Nanobody variants against an AlpA family phage regulatory protein

The target was an AlpA family phage regulatory protein from Sutterellaceae.

Target sequence: MTKKLFYRASEAQEHTALARSTFYAYIAKGLLPPPIKVGDRASAWLVSEIVAVNKARILGKTNEEIKALVSTLVEARSHMEGDADE

Starting nanobody, numbered sequentially along the chain: QVQLVESGGGLVQPGGSLRLSCAASGFTSYSGYIITMGWFRQAPGQGLEAVAAINVGRGTTYYADSVKGRFTISRDNSKNTLYLQMNSLRAEDTAVYYCAATIIFAGLGPSEYDYWGQGTLVTVSS

Predicted structure:
């Protein structure tokens, strides 16, 4: 019933099973999606993007494939502003 | 609710053509964006067989050897609709055709696909 749209930083780390330093290093390397600003000093991660990256890792995709996926997910964010889901 | 709905199936003679459509709906920021869509088919008494797949954005296409040169997969970004143009149809193409989708880059492996339609029957018979 209730779907979660955003993870806070600790939640995103937990759901990727990465230590904090590795989590942020992966974002910098393009292996995880960057956060979205949800306030002046607040950031969140899209749950759907974390799920997609986790699935790619489970299925044994290479780092290059994961970087391409992350890039595509970030580009898709512009379409979310136009997609009303009912 | 994520839904995939196929249409365009029917009865056609060998050598004929059909165009299948798949309308995707209910994909949101909560469910994730569709990154790959594909067509799979199942003939009576047979297992599931991959037909074709297309990646969103890049437009990379994949085809099973059995359909290369005869079938063309395409996608209409503005309508979020997947198509399969089937030409030079043969009796062996008789099957229920399923639309499938996933939130990652994928090819012809059905295990990579999370969402499946109910299927549309294509019968190729003289």
């Amino acid at each position: 019933m209730t779907k979660k749209l955003f993870y806070r930083a600790s939640e995103a780390q937990e759901h990727t099973a990465l230590a904090r330093s590795t989590f942020y290093a992966y974002i910098a390397k393009g292996l995880l999606p960057p956060p979205i600003k949800v306030g002046d000093r607040a950031s969140a991660w899209l749950v759907s993007e974390i799920v997609a990256v986790n699935k790619a890792r489970i299925l044994g995709k290479t780092n290059e494939e994961i970087k391409a996926l992350v890039s595509t997910l970030v580009e898709a964010r512009s379409h979310m502003e136009g997609d009303a889901d009912e | 609710q994520v839904q995939l709905v196929e249409s365009g199936g029917g009865l056609v003679q060998p050598g004929g053509s059909l165009r299948l459509s798949c309308a995707a709906s209910g994909f949101t920021s909560y469910s994730g964006y569709i990154i790959t869509m594909g067509w799979f088919r199942q003939a009576p008494g047979q297992g599931l067989e991959a037909v074709a797949a297309i990646n969103v954005g890049r437009g990379t296409t994949y085809y099973a050897d059995s359909v290369k040169g005869r079938f063309t997969i395409s996608r209409d970004n503005s309508k979020n609709t997947l198509y399969l143009q089937m030409n030079s149809l043969r009796a062996e193409d008789t099957a229920v055709y399923y639309c499938a989708a996933t939130i990652i880059f994928a090819g012809l492996g059905p295990s990579e696909y999370d969402y499946w339609g109910q299927g549309t029957l294509v019968t190729v018979s003289s």

Every structure and every effect on binding described here came from a computer prediction, not from a measurement.

Variant 1. T28S in CDR1 and I103P in CDR3 together ranked lower than the starting design, which remained the parent. Binder Thr28 had made no lasting contact with the target, whereas Ile103 had rested against target Ala52. The variant could not be placed reliably on the target. Proline may have removed that packing or strained the loop, but neither mutation was tested alone.

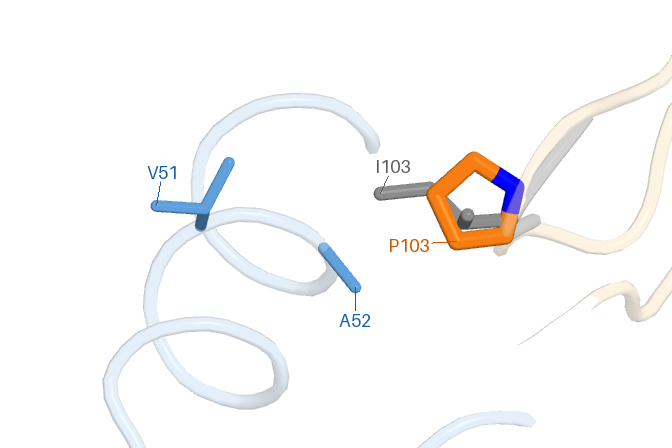
Close-up of I103P near target Val51 and Ala52, with the old side chain in gray, the new one in orange and target residues in blue. Throughout, dashed lines are the polar contacts of just the one model drawn; only those that persist from model to model count as bonds in the text.

Variant 2. The CDR1 pair Y30W and Y33D was strongly disfavored by the calculation. In the parent, Tyr30 lay along the target's Lys3, Lys4 and Leu5, and Tyr33 covered its Ala76 and Met80. No dependable binding mode emerged for the variant. Either the larger ring at position 30 or a charge facing nonpolar side chains at position 33 could have been responsible.

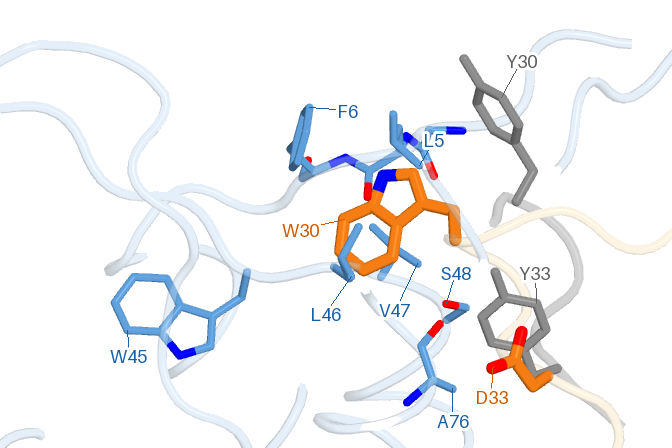
Y30W and Y33D laid onto the parent's pose, with target residues including Lys4, Leu5, Ser48 and Ala76.

Variant 3. With I35L in CDR1, the design ranked far lower than the parent. Binder Ile35 had only grazed target Leu69, Thr72 and Leu73, and the variant's position on the target was uncertain. Leucine has the same size as isoleucine and differs only in branching, so these slight contacts did not explain so large a drop.

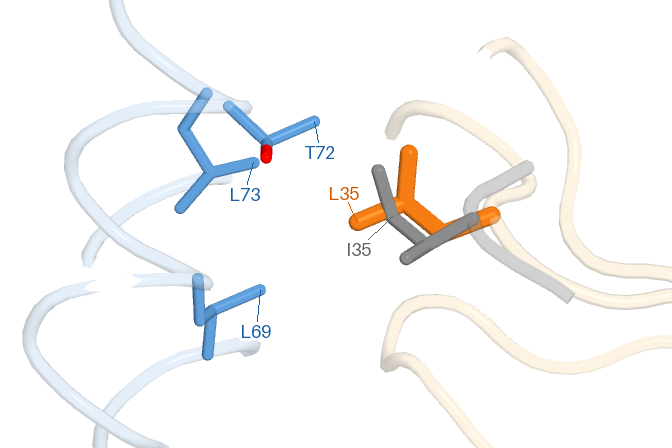
I35L beside target Leu69, Thr72 and Leu73.

Variant 4. S111A in CDR3 ranked higher, and this variant became the parent. Neither serine nor alanine was in steady contact with the target, so the interface offered no direct explanation. Removing the hydroxyl may have influenced the shape of the loop next to binder Glu112, which formed a salt bridge with target Lys61.

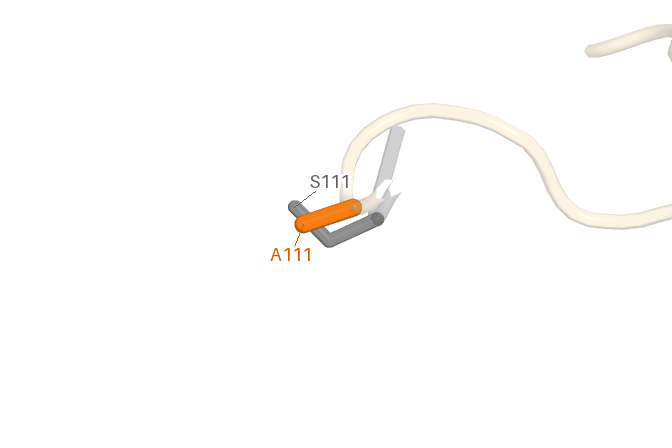
S111A, with no target residue near enough to be drawn.

Variant 5. The calculation strongly disfavored I103F in CDR3. The parent's isoleucine had packed against Ala52 on a target helix, and with phenylalanine no reliable complex was predicted. An alanine lets a partner approach a helix closely, and there may have been too little room here for a rigid aromatic ring.

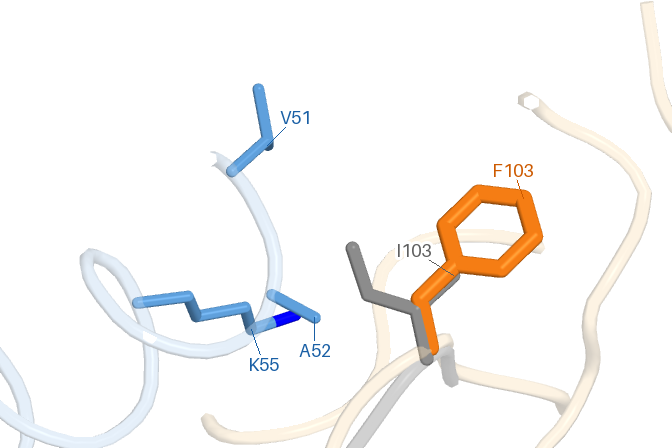
I103F laid onto the parent's pose, near target Val51, Ala52 and Lys55.

Variant 6. S29F in CDR1 combined with F105L in CDR3 was favored by the calculation, and both mutations were carried forward. Binder Ser29 had made a backbone hydrogen bond to target Ser48, whereas Phe29 leaned on target Leu5. Binder Leu105 kept the old phenylalanine's contacts with target Ala68 and Leu69 but, in this model, not with Thr72. Nearby, binder Ile35 now packed against target Thr72 and Leu73, and binder Ile104 reached target Leu69. The smaller residue at 105 may have let its neighbors settle onto the helix while Phe29 added nonpolar contact, although their contributions could not be separated.

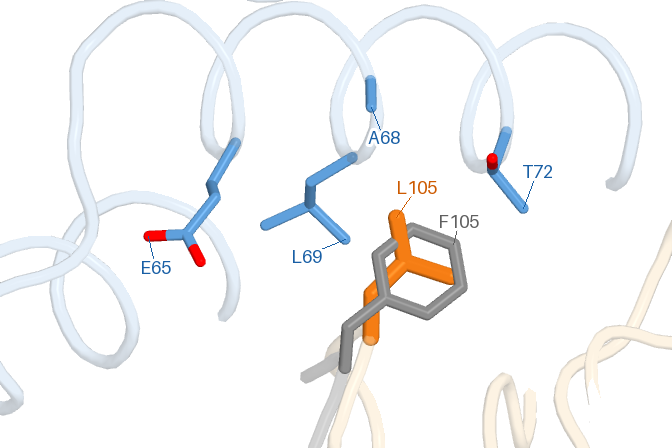
F105L with target Glu65, Ala68, Leu69 and Thr72.

Variant 7. D114N in CDR3 ranked far lower and was dropped. Binder Asp114 had formed a salt bridge with target Lys55, and the variant had no well-defined placement. Asparagine is close to aspartate in size and shape but carries no charge, which suggested that the negative charge opposite this lysine was what mattered.

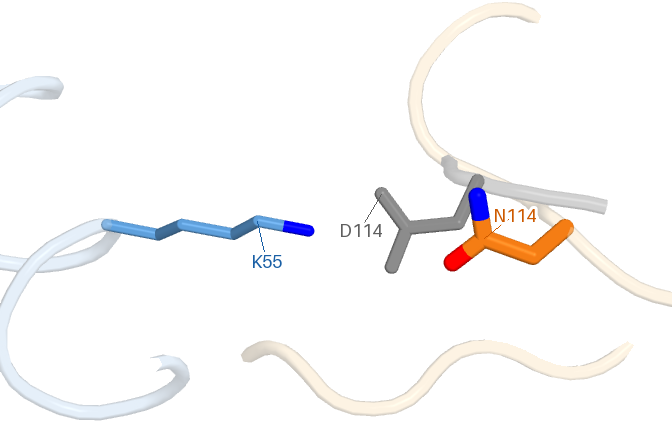
D114N next to target Lys55.

Variant 8. F27H in CDR1 left the ranking essentially unchanged, and the parent was kept. Binder Phe27 had brushed target Asp83, and histidine made similarly faint contact with target Glu81 and Asp83. The position appeared to lie at the rim of the interface, where making the ring more polar had little consequence.

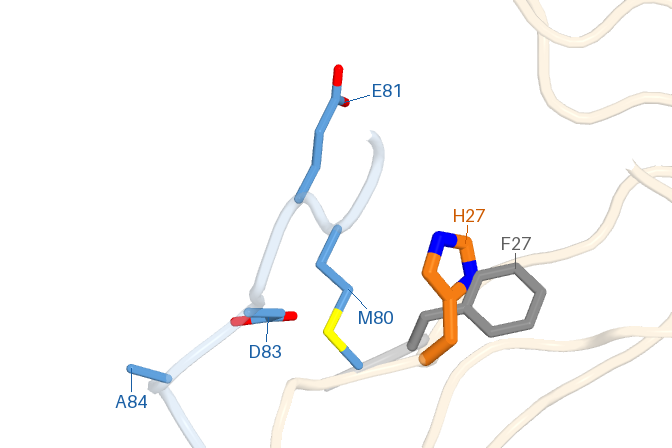
F27H near target Met80, Glu81, Asp83 and Ala84.

Variant 9. The CDR2 mutation G57L ranked higher and was retained. Binder Gly57 had made no stable contact, but leucine lay across target Thr72, Glu75, Ala76 and His79, which line one face of a helix. Binder Tyr33 also gained contact with target His79, and binder Arg58 formed a hydrogen bond to target Thr72. The likely benefit was that a nonpolar side chain filled unused space and extended the existing contact patch along the helix.

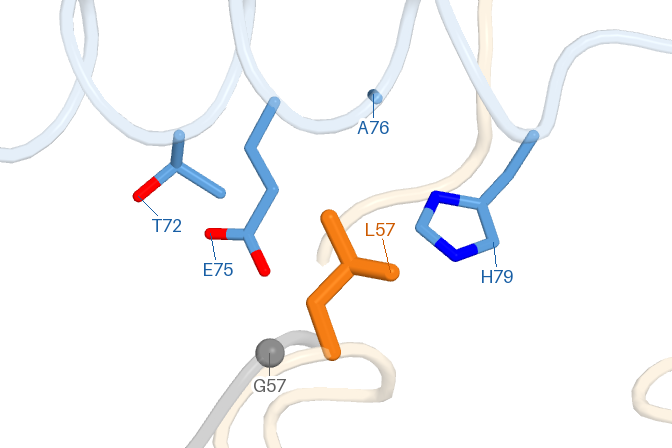
G57L with target Thr72, Glu75, Ala76 and His79.

Variant 10. T102Y in CDR3 was heavily disfavored by the calculation. Binder Thr102 had been hydrogen bonded to target Lys55, and the tyrosine variant gave no trustworthy arrangement of the two chains. Tyrosine also has a hydroxyl, but holds it much farther from the backbone, so it probably could not stand in for threonine and may have crowded the helix.

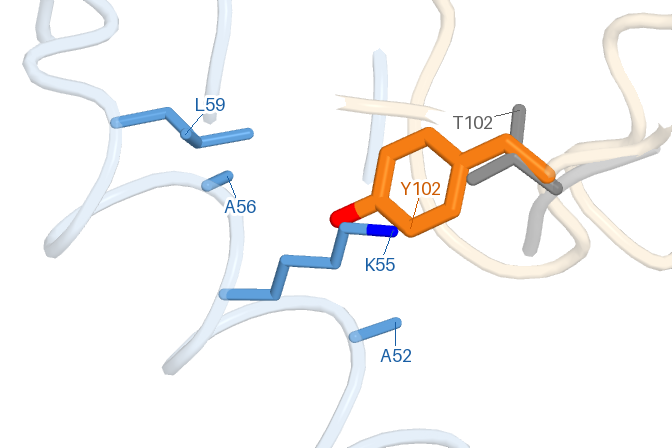
T102Y laid onto the parent's pose, with target Ala52, Lys55, Ala56 and Leu59.

Variant 11. Introducing I35P in CDR1 placed the design far lower than the parent. By this stage binder Ile35 sat against target Thr72 and Leu73, while the proline variant could not be positioned with confidence. Proline reaches less far, restricts the backbone and lacks an amide hydrogen, so it may have disturbed both this packing and the local fold.

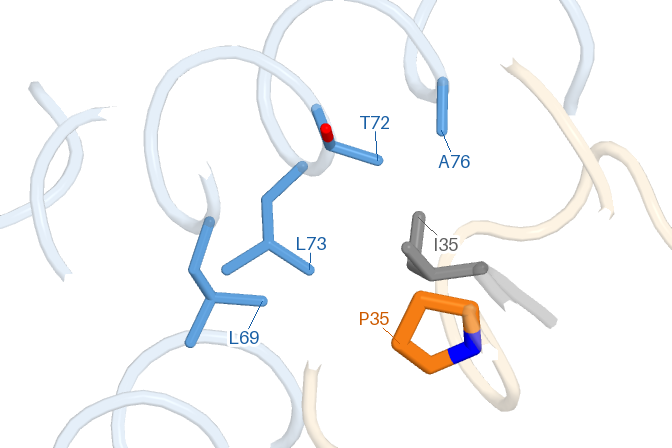
I35P near target Leu69, Thr72, Leu73 and Ala76.

Variant 12. L57R in CDR2 ranked much lower and was not kept. Binder Leu57 had spanned target Thr72, Glu75, Ala76 and His79, but arginine retained only the contact with Thr72. A new backbone hydrogen bond between binder Phe29 and target Ser48 did not compensate. Although target Glu75 was close, the new arginine formed no salt bridge with it, and the site seemed better suited to compact nonpolar packing.

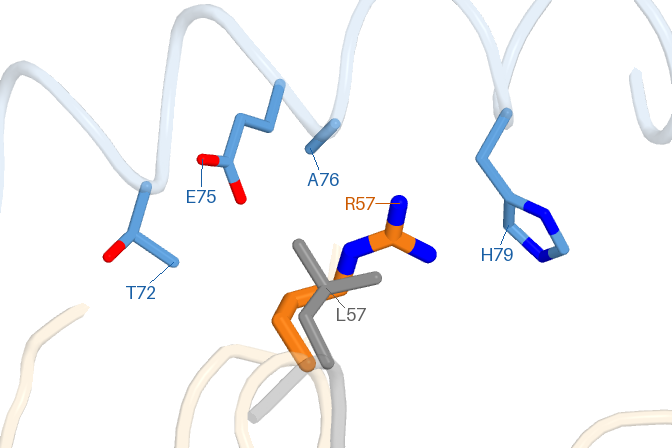
L57R with target Thr72, Glu75, Ala76 and His79.

Variant 13. Y33D in CDR1, this time alone, was strongly disfavored by the calculation. The parent's tyrosine had covered target Ala76, His79 and Met80, and with aspartate the binding mode was unresolved. A short carboxylate cannot replace a broad ring and is costly to bury, which plausibly accounted for the loss. This mutation might also have sufficed to lower variant 2, leaving the effect of Y30W unknown.

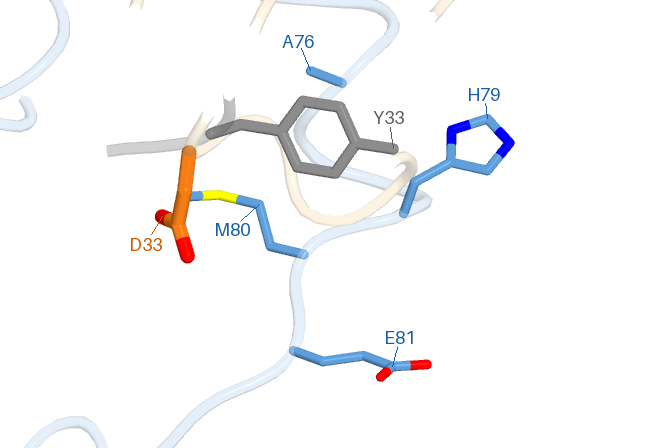
Y33D laid onto the parent's pose, beside target Ala76, His79, Met80 and Glu81.

Variant 14. The two CDR3 mutations I104Y and Y113D ranked far lower than the parent. Binder Ile104 had bridged two target helices, touching Ala52 and Lys55 on one and Leu69 on the other, while binder Tyr113 had only skimmed target Lys55. No reliable complex was obtained. Tyrosine may have been too bulky between the helices, but losing the ring at 113 could also have unsettled the loop.

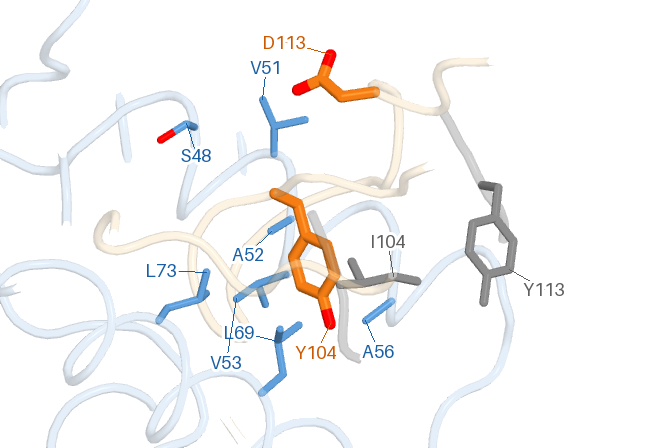
I104Y and Y113D laid onto the parent's pose, with target residues including Val51, Ala52, Leu69 and Leu73.

Variant 15. I35L in CDR1, now made in the current parent, ranked higher and was carried forward. Binder Leu35 packed against target Thr72 and Leu73 just as isoleucine had, so no new partner explained the gain. The same mutation had been strongly disfavored in variant 3, before S111A, S29F, F105L and G57L were present. Position 35 had since come into firmer contact with the helix, and leucine's shape may have suited only this later arrangement.

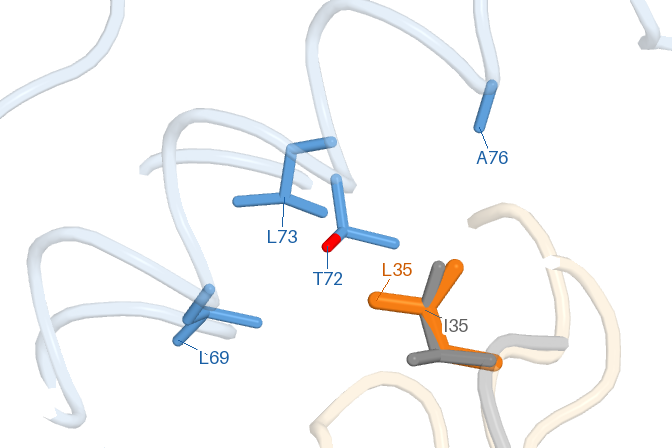
I35L with target Leu69, Thr72, Leu73 and Ala76.

Variant 16. L35Y in CDR1 was sharply disfavored by the calculation, and the parent stood. Binder Leu35 had fitted against target Thr72 and Leu73, whereas the tyrosine variant found no convincing position. The long ring with its polar tip was probably more than this space could hold.

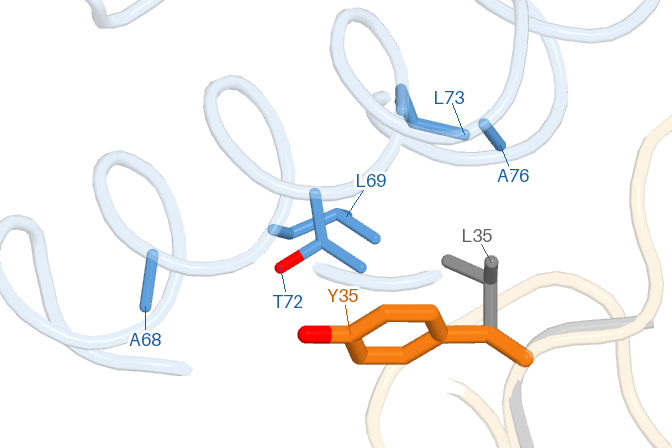
L35Y laid onto the parent's pose, near target Ala68, Leu69, Thr72, Leu73 and Ala76.

The best design overall was variant 15, which carried S29F, I35L, G57L, F105L and S111A. It ranked far higher than the starting nanobody, and its interface was predicted with confidence.

Final sequence: QVQLVESGGGLVQPGGSLRLSCAASGFTFYSGYILTMGWFRQAPGQGLEAVAAINVLRGTTYYADSVKGRFTISRDNSKNTLYLQMNSLRAEDTAVYYCAATIILAGLGPAEYDYWGQGTLVTVSS

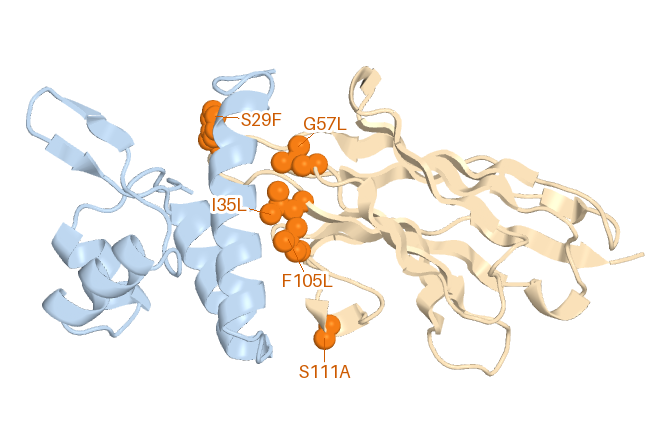
The whole final complex, with the target in pale blue, the binder in pale orange and side chains that differ from the start as orange spheres.

For this target, the predictions favored medium-sized aliphatic side chains against the helices. In the final model, binder Leu35 met target Thr72 and Leu73, binder Leu57 lay along the target helix from Thr72 to His79, and binder Leu105 touched target Ala68, Leu69 and, once again, Thr72. Binder Ile103 and Ile104 covered target Ala52, with Ile104 also reaching target Lys55 and Leu69. Aromatic CDR1 residues completed the surface: Tyr33 on target Ala76, His79 and Met80, Tyr30 on target Lys3 to Leu5, and Phe29, which now rested on target Met80 instead of Leu5.

The favored designs also kept acidic residues opposite the target's lysines, with binder Asp114 paired to Lys55 and binder Glu112 to Lys61, although only Asp114 was tested. Threonine was preferred to tyrosine at binder position 102, and alanine to serine at 111. The predictions argued against aromatic rings at binder positions 35, 102 and 103, proline at 35, aspartate at 33, arginine at 57 and loss of the charge at 114. The finer choice between isoleucine and leucine at 35 depended on the rest of the binder, so a conservative mutation disfavored in one parent may be worth testing again in another.